The target was an EexN family lipoprotein from Enterobacterales.

Target sequence: MKKSIYLISAVVLAISITACKEQKSEAWYKDHPTETYNTYSDCLKSGESSDNCEFSYRAAKMFARSDNPEISNKFTELFNKKDEIRKQLTN

Starting binder, a nanobody (VHH), numbered sequentially along the chain: EVQLVESGGGLVQAGGSLGLSCSASGLTFKIILTGWYRQAPGKQREFVARINSNGNTDYADTVKGRFTISRDNAKNTVYLQMNSLKPEDTAVYYCSSITESLMEYWGQGTLVTVSS

All structures and binding outcomes described here were computed predictions, with no measurements behind them.

The first variant, carrying L33P and L102V, was predicted to bind far more loosely than the starting design. Binder Leu102, in CDR3, had packed against target Leu44, Lys82, Ile85 and Arg86, while Leu33 in CDR1 had only grazed target Leu89. The variant could not be placed reliably on the target. Valine may have been too short for that helical patch, or proline may have distorted the CDR1 backbone.

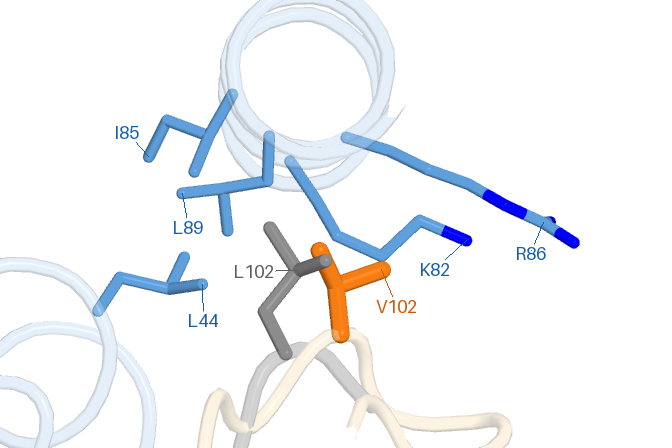
L102V beside target Leu44, Lys82, Ile85, Arg86 and Leu89, with the old side chain in gray, the new one in orange and target residues in blue. The close-ups each come from a single predicted structure, whose polar contacts are dashed; some don't hold up in repeat predictions, and the text doesn't count them.

For M103H with Y105N, the computed consequence for complex formation was a large loss relative to the starting design. In CDR3, Met103 had rested on target Cys43, Ser49 and Cys53, and Tyr105 had lain against target Ser49 while hydrogen bonding to Glu54. No dependable binding geometry emerged. Histidine was plausibly a poor substitute for flexible, nonpolar methionine, and asparagine lacked the ring and reach of tyrosine.

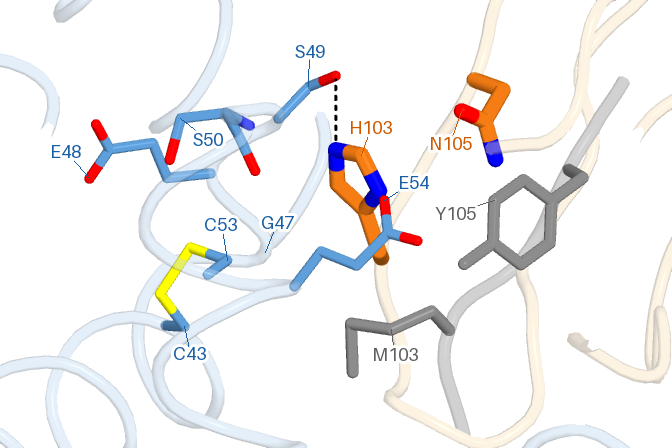
M103H and Y105N, shown with target residues including Cys43, Ser49, Cys53 and Glu54.

Together, T28I, N52D and E100Y were a major predicted setback, leaving the starting design in place. Binder Glu100 had formed a salt bridge with target Lys82, Asn52 in CDR2 had hydrogen bonded to the backbone of target Thr90, and binder Thr28 had been peripheral. The new complex was too uncertain to interpret. Tyrosine removed a charge suited to lysine, and aspartate could not donate a hydrogen bond as asparagine could, so either may have contributed.

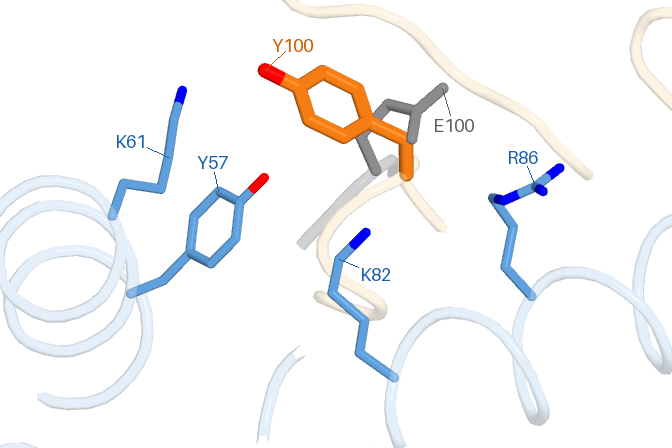
E100Y, superimposed on the earlier design's pose, near target Tyr57, Lys61, Lys82 and Arg86.

The variant with L33I, N56K and E104H looked like a large improvement in modelled binding and became the best design so far. Binder Ile33 packed against target Leu89 and Thr90, suggesting that its branched shape fitted this helix end better than leucine. Binder His104 kept the backbone hydrogen bonds to target Gly47 and Ser49 and added packing on Gly47, while binder Lys56 stayed marginal. Elsewhere, binder Thr99 gained a hydrogen bond to target Glu54, although binder Ile32 left target Thr90. All three mutations were carried forward, their separate contributions unresolved.

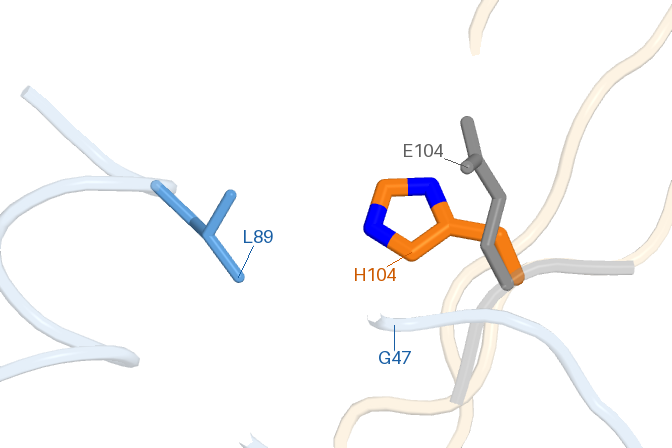
E104H, shown with target Gly47 and Leu89.

With I32T and D58N, modelled binding dropped sharply from that of the best design so far. Binder Ile32 had only brushed target Arg86, and binder Asp58 had made no persistent contact, yet the variant had no reliable placement. The contacts did not explain this result.

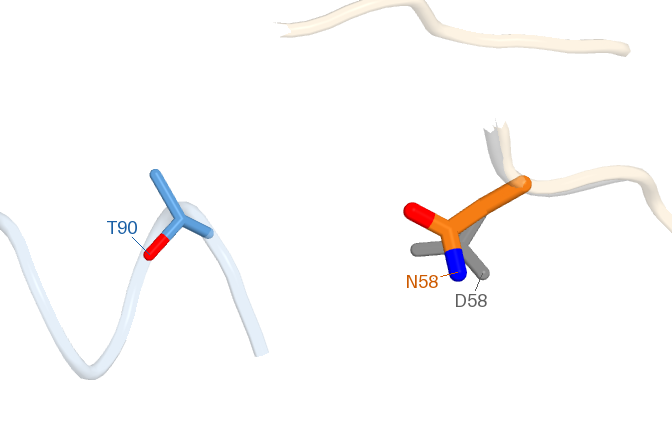
D58N, superimposed on the earlier design's pose, near target Thr90.

When I32V and K56D were applied instead, binding was expected to go down. Binder Val32 skimmed target Arg86 as isoleucine had, but Asp56 in CDR2 gave up lysine's light contact with target Thr90 and Asn91. Binder Ile33 also stopped packing against target Leu89. A looser hold on the target's C-terminal end may have outweighed a new backbone hydrogen bond from binder Thr28 to target Arg58.

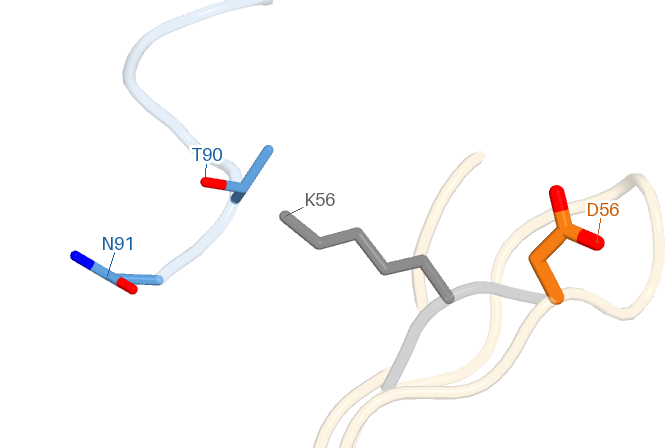
K56D, shown with target Thr90 and Asn91.

A variant combining I33Y, R50L and T99R was predicted to bind more loosely than the best design so far. Binder Arg99 formed a salt bridge with target Glu54, but neither Tyr33 nor Leu50 of the binder kept a steady contact, abandoning isoleucine's packing on target Leu89 and Thr90 and arginine's light touch nearby. Binder Phe29 also came away from target Glu54 and Arg58. The new charge pair apparently could not offset the lost packing.

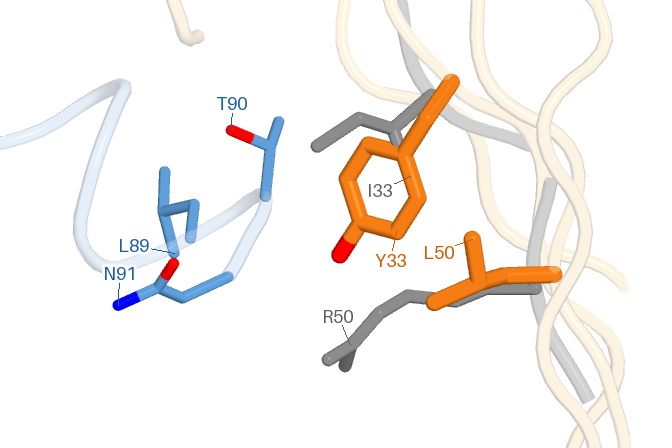
I33Y and R50L, shown with target Leu89, Thr90 and Asn91.

The computed effect of D58N with L102M was a large loss of binding, and no trustworthy complex was obtained. Of the two binder residues replaced, only Leu102 had engaged the target, at Leu44, Lys82, Ile85 and Arg86. Flexible methionine might have suited that patch less well than compact leucine, but this pair did not isolate its effect.

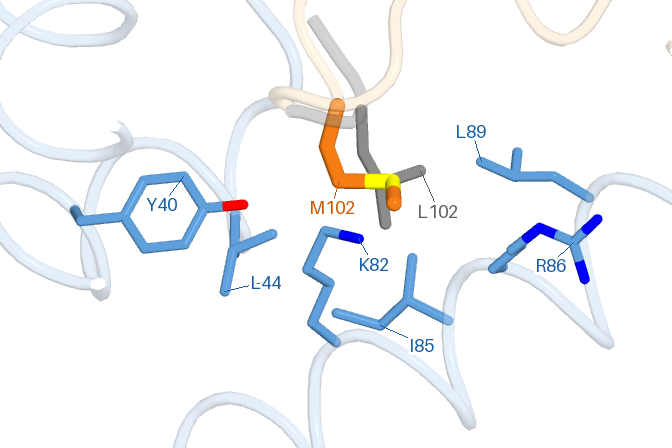
L102M, superimposed on the earlier design's pose, among target Tyr40, Leu44, Lys82, Ile85, Arg86 and Leu89.

E100N, L102F and M103W amounted to a severe predicted setback, again without a credible binding geometry. Binder Glu100 had lain against target Tyr57, binder Leu102 had filled its helical patch, and binder Met103 had contacted target Cys43, Gly47, Ser49 and Cys53. Two adjacent aromatic side chains may have been too bulky for surfaces that had accommodated leucine and methionine.

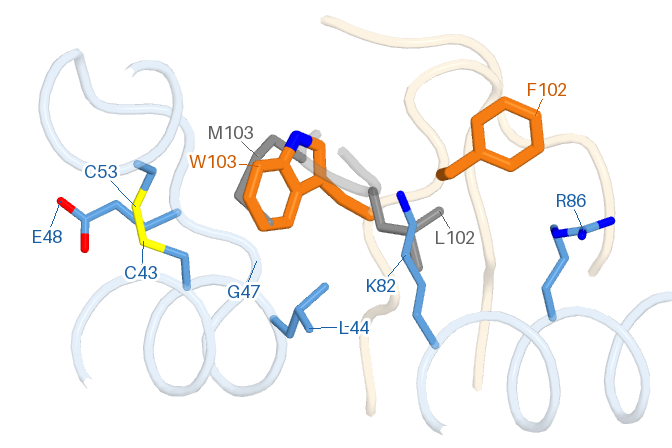
M103W and L102F, shown with target residues including Cys43, Leu44, Cys53, Lys82 and Arg86.

The variant carrying I33V and S101F looked like a long step backward in predicted affinity. Binder Val33 preserved the packing on target Leu89 and Thr90. In CDR3, Phe101 kept the backbone hydrogen bond to target Tyr40 and the contact with Tyr57, but lacked the hydroxyl that had bonded to target Glu54. Binder Thr99 lost its bond to the same glutamate. Depriving that carboxylate of partners probably cost more than binder Lys56 recovered through new contacts with target Asn91.

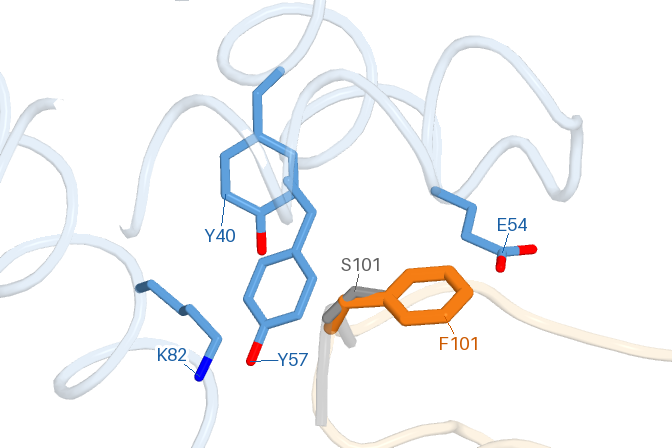
S101F, shown with target Tyr40, Glu54, Tyr57 and Lys82.

With I32V, S101G and M103K, computed binding fell steeply, and the binder's position became uncertain. Glycine removed the serine hydroxyl that had bonded to target Glu54 and may have made CDR3 too flexible. Lysine introduced a charge where methionine had met target Cys43 and Cys53, a likely mismatch for those nonpolar side chains. Binder Ile32 had been only a marginal contact.

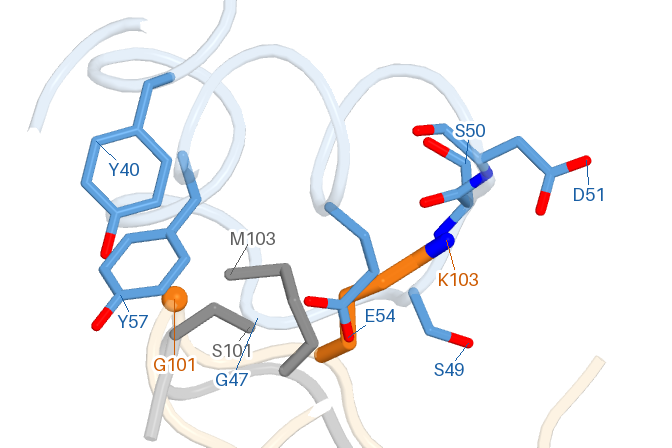
M103K and S101G, superimposed on the earlier design's pose, near target residues including Tyr40, Ser49, Asp51, Glu54 and Tyr57.

Once F29M and N52S were introduced, binding was expected to decline greatly. In CDR1, Phe29 had covered target Glu54 and Arg58, whereas Met29 lay against target Tyr57. Binder Ser52 lost asparagine's faint contact with target Thr90. Binder Thr99, Glu100 and Met103 also lost contacts with target Glu54, Tyr57 and Gly47, respectively, suggesting that the disturbance had spread to CDR3.

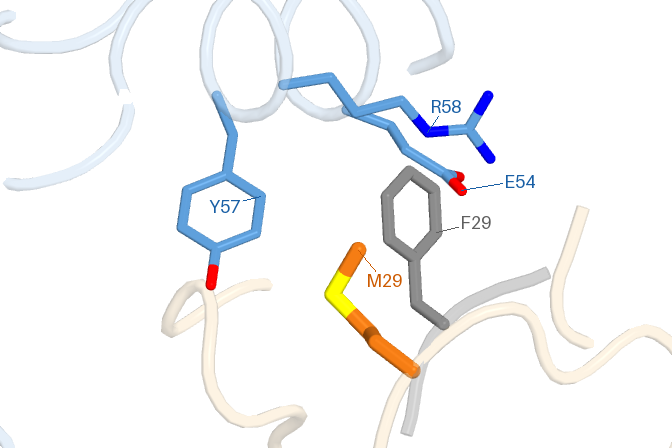
F29M, shown with target Glu54, Tyr57 and Arg58.

The variant with R50K and T99P was predicted to bind more tightly than the best design so far, and both mutations were carried forward. In CDR2, Lys50 hydrogen bonded to the backbone of target Leu89, where arginine had only grazed the chain end. Binder Pro99 gave up threonine's hydrogen bond to target Glu54, but binder Tyr105 now packed against that residue, and binder Met103 exchanged target Gly47 for Leu44. A better placed donor, a stiffer CDR3 or both could have accounted for the gain.

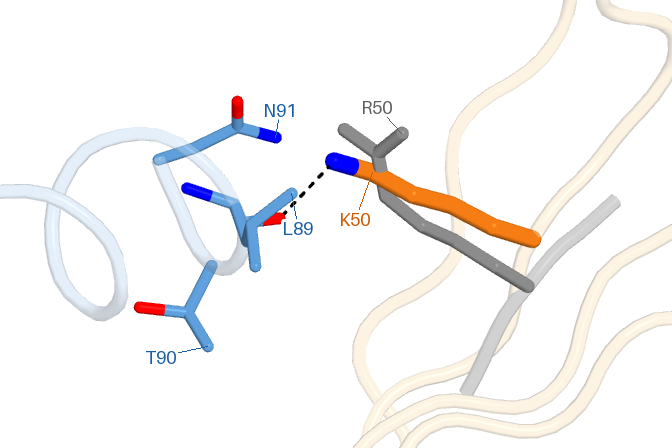
R50K, shown with target Leu89, Thr90 and Asn91.

For L102W with Y105T, the modelled result was a heavy loss against the updated design, with no reliable complex. Tryptophan may have overfilled leucine's site among target Leu44, Lys82, Ile85 and Arg86. Threonine was probably too short to reproduce tyrosine's packing on target Ser49 and Glu54 or its hydrogen bond to the latter.

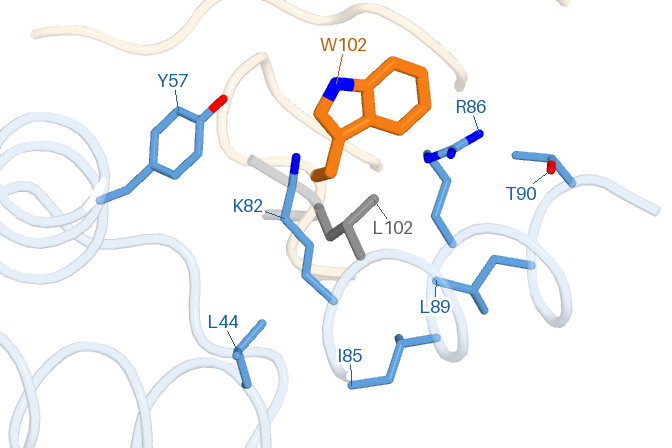
L102W, shown with target residues including Leu44, Lys82, Ile85, Arg86 and Leu89.

I98M with Y105N was a large setback in predicted binding, and the variant could not be positioned with confidence. Binder Ile98 had made a nonpolar contact with target Leu89, while binder Tyr105 had spanned target Ser49 and Glu54. Every replacement of this tyrosine had coincided with a large loss, hinting that its ring and hydroxyl mattered, although it was never mutated alone.

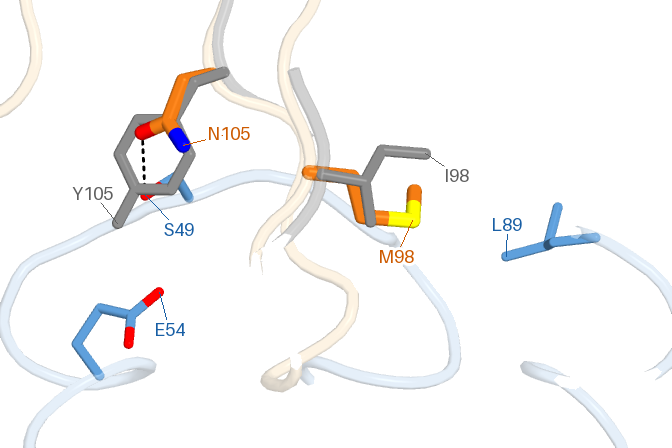
Y105N and I98M, shown with target Ser49, Glu54 and Leu89.

The variant bearing S101A and H104V looked like a step backward in computed affinity. Binder Val104 reproduced histidine's contacts with target Gly47 and Ser49, which ran largely through the backbone. Binder Ala101 still met target Tyr40 and Tyr57 but could not hydrogen bond to Glu54, again pointing to the serine hydroxyl. Binder Met103 also shifted from target Cys43 and Leu44 toward the more polar Glu48 and Glu54.

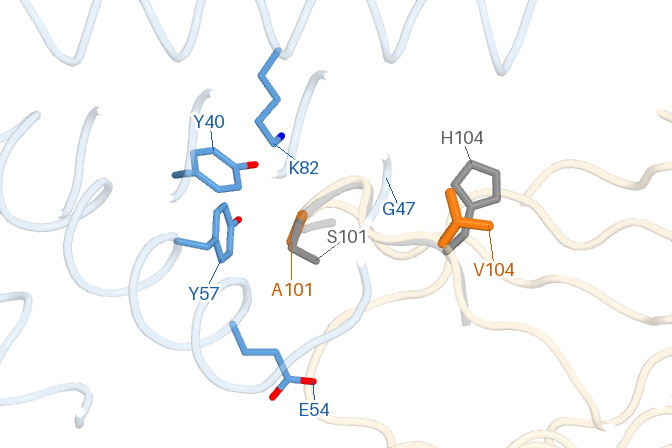
S101A and H104V, shown with target Tyr40, Gly47, Glu54, Tyr57 and Lys82.

With K30S and D58N, modelled binding rose, and this variant became the best design so far. Binder position 30 had no steady contact before or after, and binder Asn58 only just reached target Asn91. Binder Glu100 gained a salt bridge with target Lys82, while binder Met103 left target Leu44, so the benefit may have been indirect. D58N had also appeared in two strongly disfavored variants, which showed how little a combined outcome could say about one mutation.

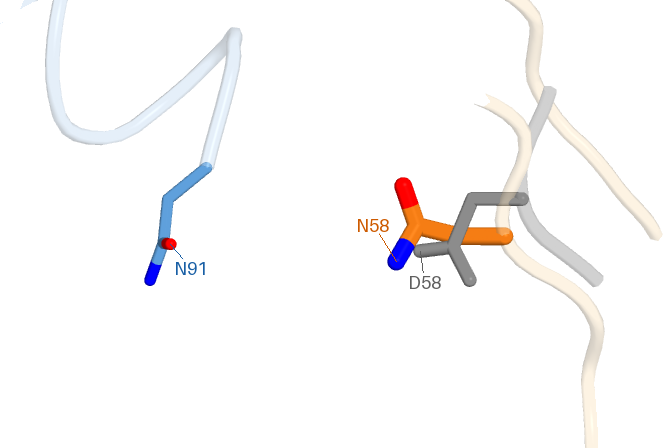
D58N, shown with target Asn91.

When I32T, N52T and L102M were applied to that design, binding was expected to weaken. Binder Thr32 lost the packing that isoleucine had by then established on target Arg86, and binder Thr52 touched target Thr90 without asparagine's hydrogen bond. Binder Met102 kept leucine's partners and added target Leu89, but binder Glu100 lost its salt bridges with target Lys82 and Arg86. Methionine's longer reach apparently did not compensate.

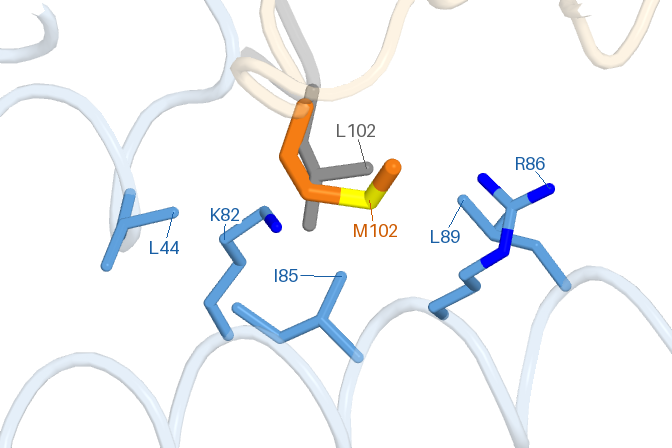
L102M, shown with target Leu44, Lys82, Ile85, Arg86 and Leu89.

The variant combining N52R, E100T and L102M was predicted to bind far more loosely than the best design so far. Binder Thr100 retained the backbone hydrogen bond to target Lys82 but had no charge to pair with Lys82 or Arg86. Binder Arg52 lacked the hydrogen bond to target Thr90, and binder Lys50 and Ser101 lost theirs to target Leu89 and Glu54. Although binder Met102 again reached target Leu89, extra packing seemed a poor exchange for these polar interactions.

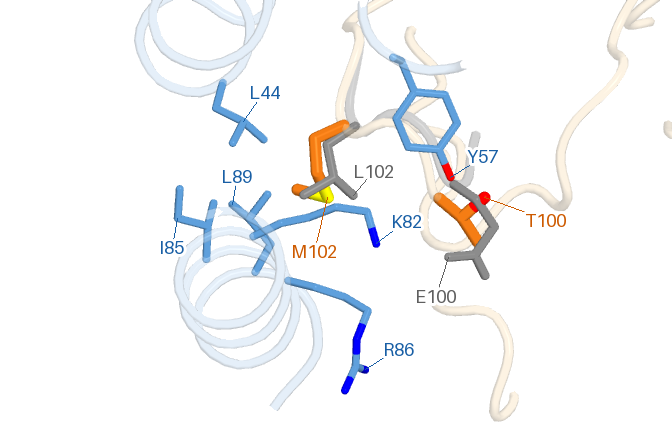
L102M and E100T, shown with target Leu44, Tyr57, Lys82, Ile85, Arg86 and Leu89.

The best design overall carried K30S, L33I, R50K, N56K, D58N, T99P and E104H. It was predicted to bind far better than the starting design, with a confidently modelled interface.

Final sequence: EVQLVESGGGLVQAGGSLGLSCSASGLTFSIIITGWYRQAPGKQREFVAKINSNGKTNYADTVKGRFTISRDNAKNTVYLQMNSLKPEDTAVYYCSSIPESLMHYWGQGTLVTVSS

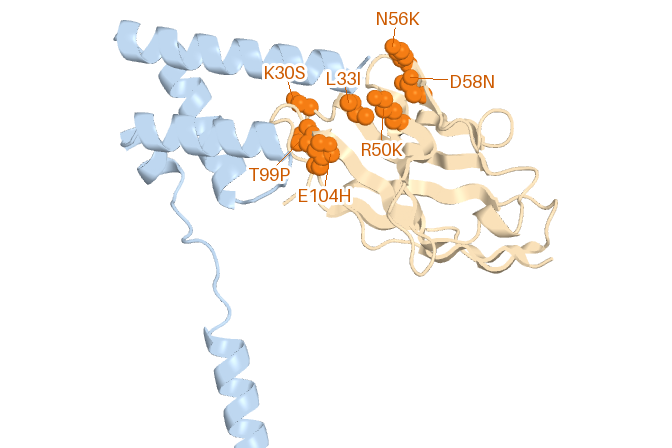
The whole final complex, with the target in pale blue, the binder in pale orange and side chains that differ from the starting design as orange spheres.

Overall, the predictions favored an interface carried by binder CDR3. They preferred an acidic residue at 100 facing target Lys82 and Arg86, a small hydroxyl at 101 for target Glu54, leucine at 102 against target Leu44 and Ile85, and methionine at 103 over target Cys43 and Cys53. Binder position 104 bonded to the target's Gly47 and Ser49 through its backbone, and tyrosine at 105 supplied both a ring for target Ser49 and a hydrogen bond to Glu54. Around target Leu89 and Thr90, the favored binder had branched nonpolar side chains at 33 and 98, with Lys50 and Asn52 hydrogen bonding to the target backbone and binder Ile32 resting on nearby target Arg86.

The predictions disfavored variants with aromatic residues at binder positions 33 or 100 to 103, any tested substitute for Leu102, polar or charged residues at 103, or shorter side chains at 105, as well as those lacking the Glu100 charge, the Ser101 hydroxyl or the Asn52 amide. Because every variant combined mutations, these preferences remained inferences about individual positions.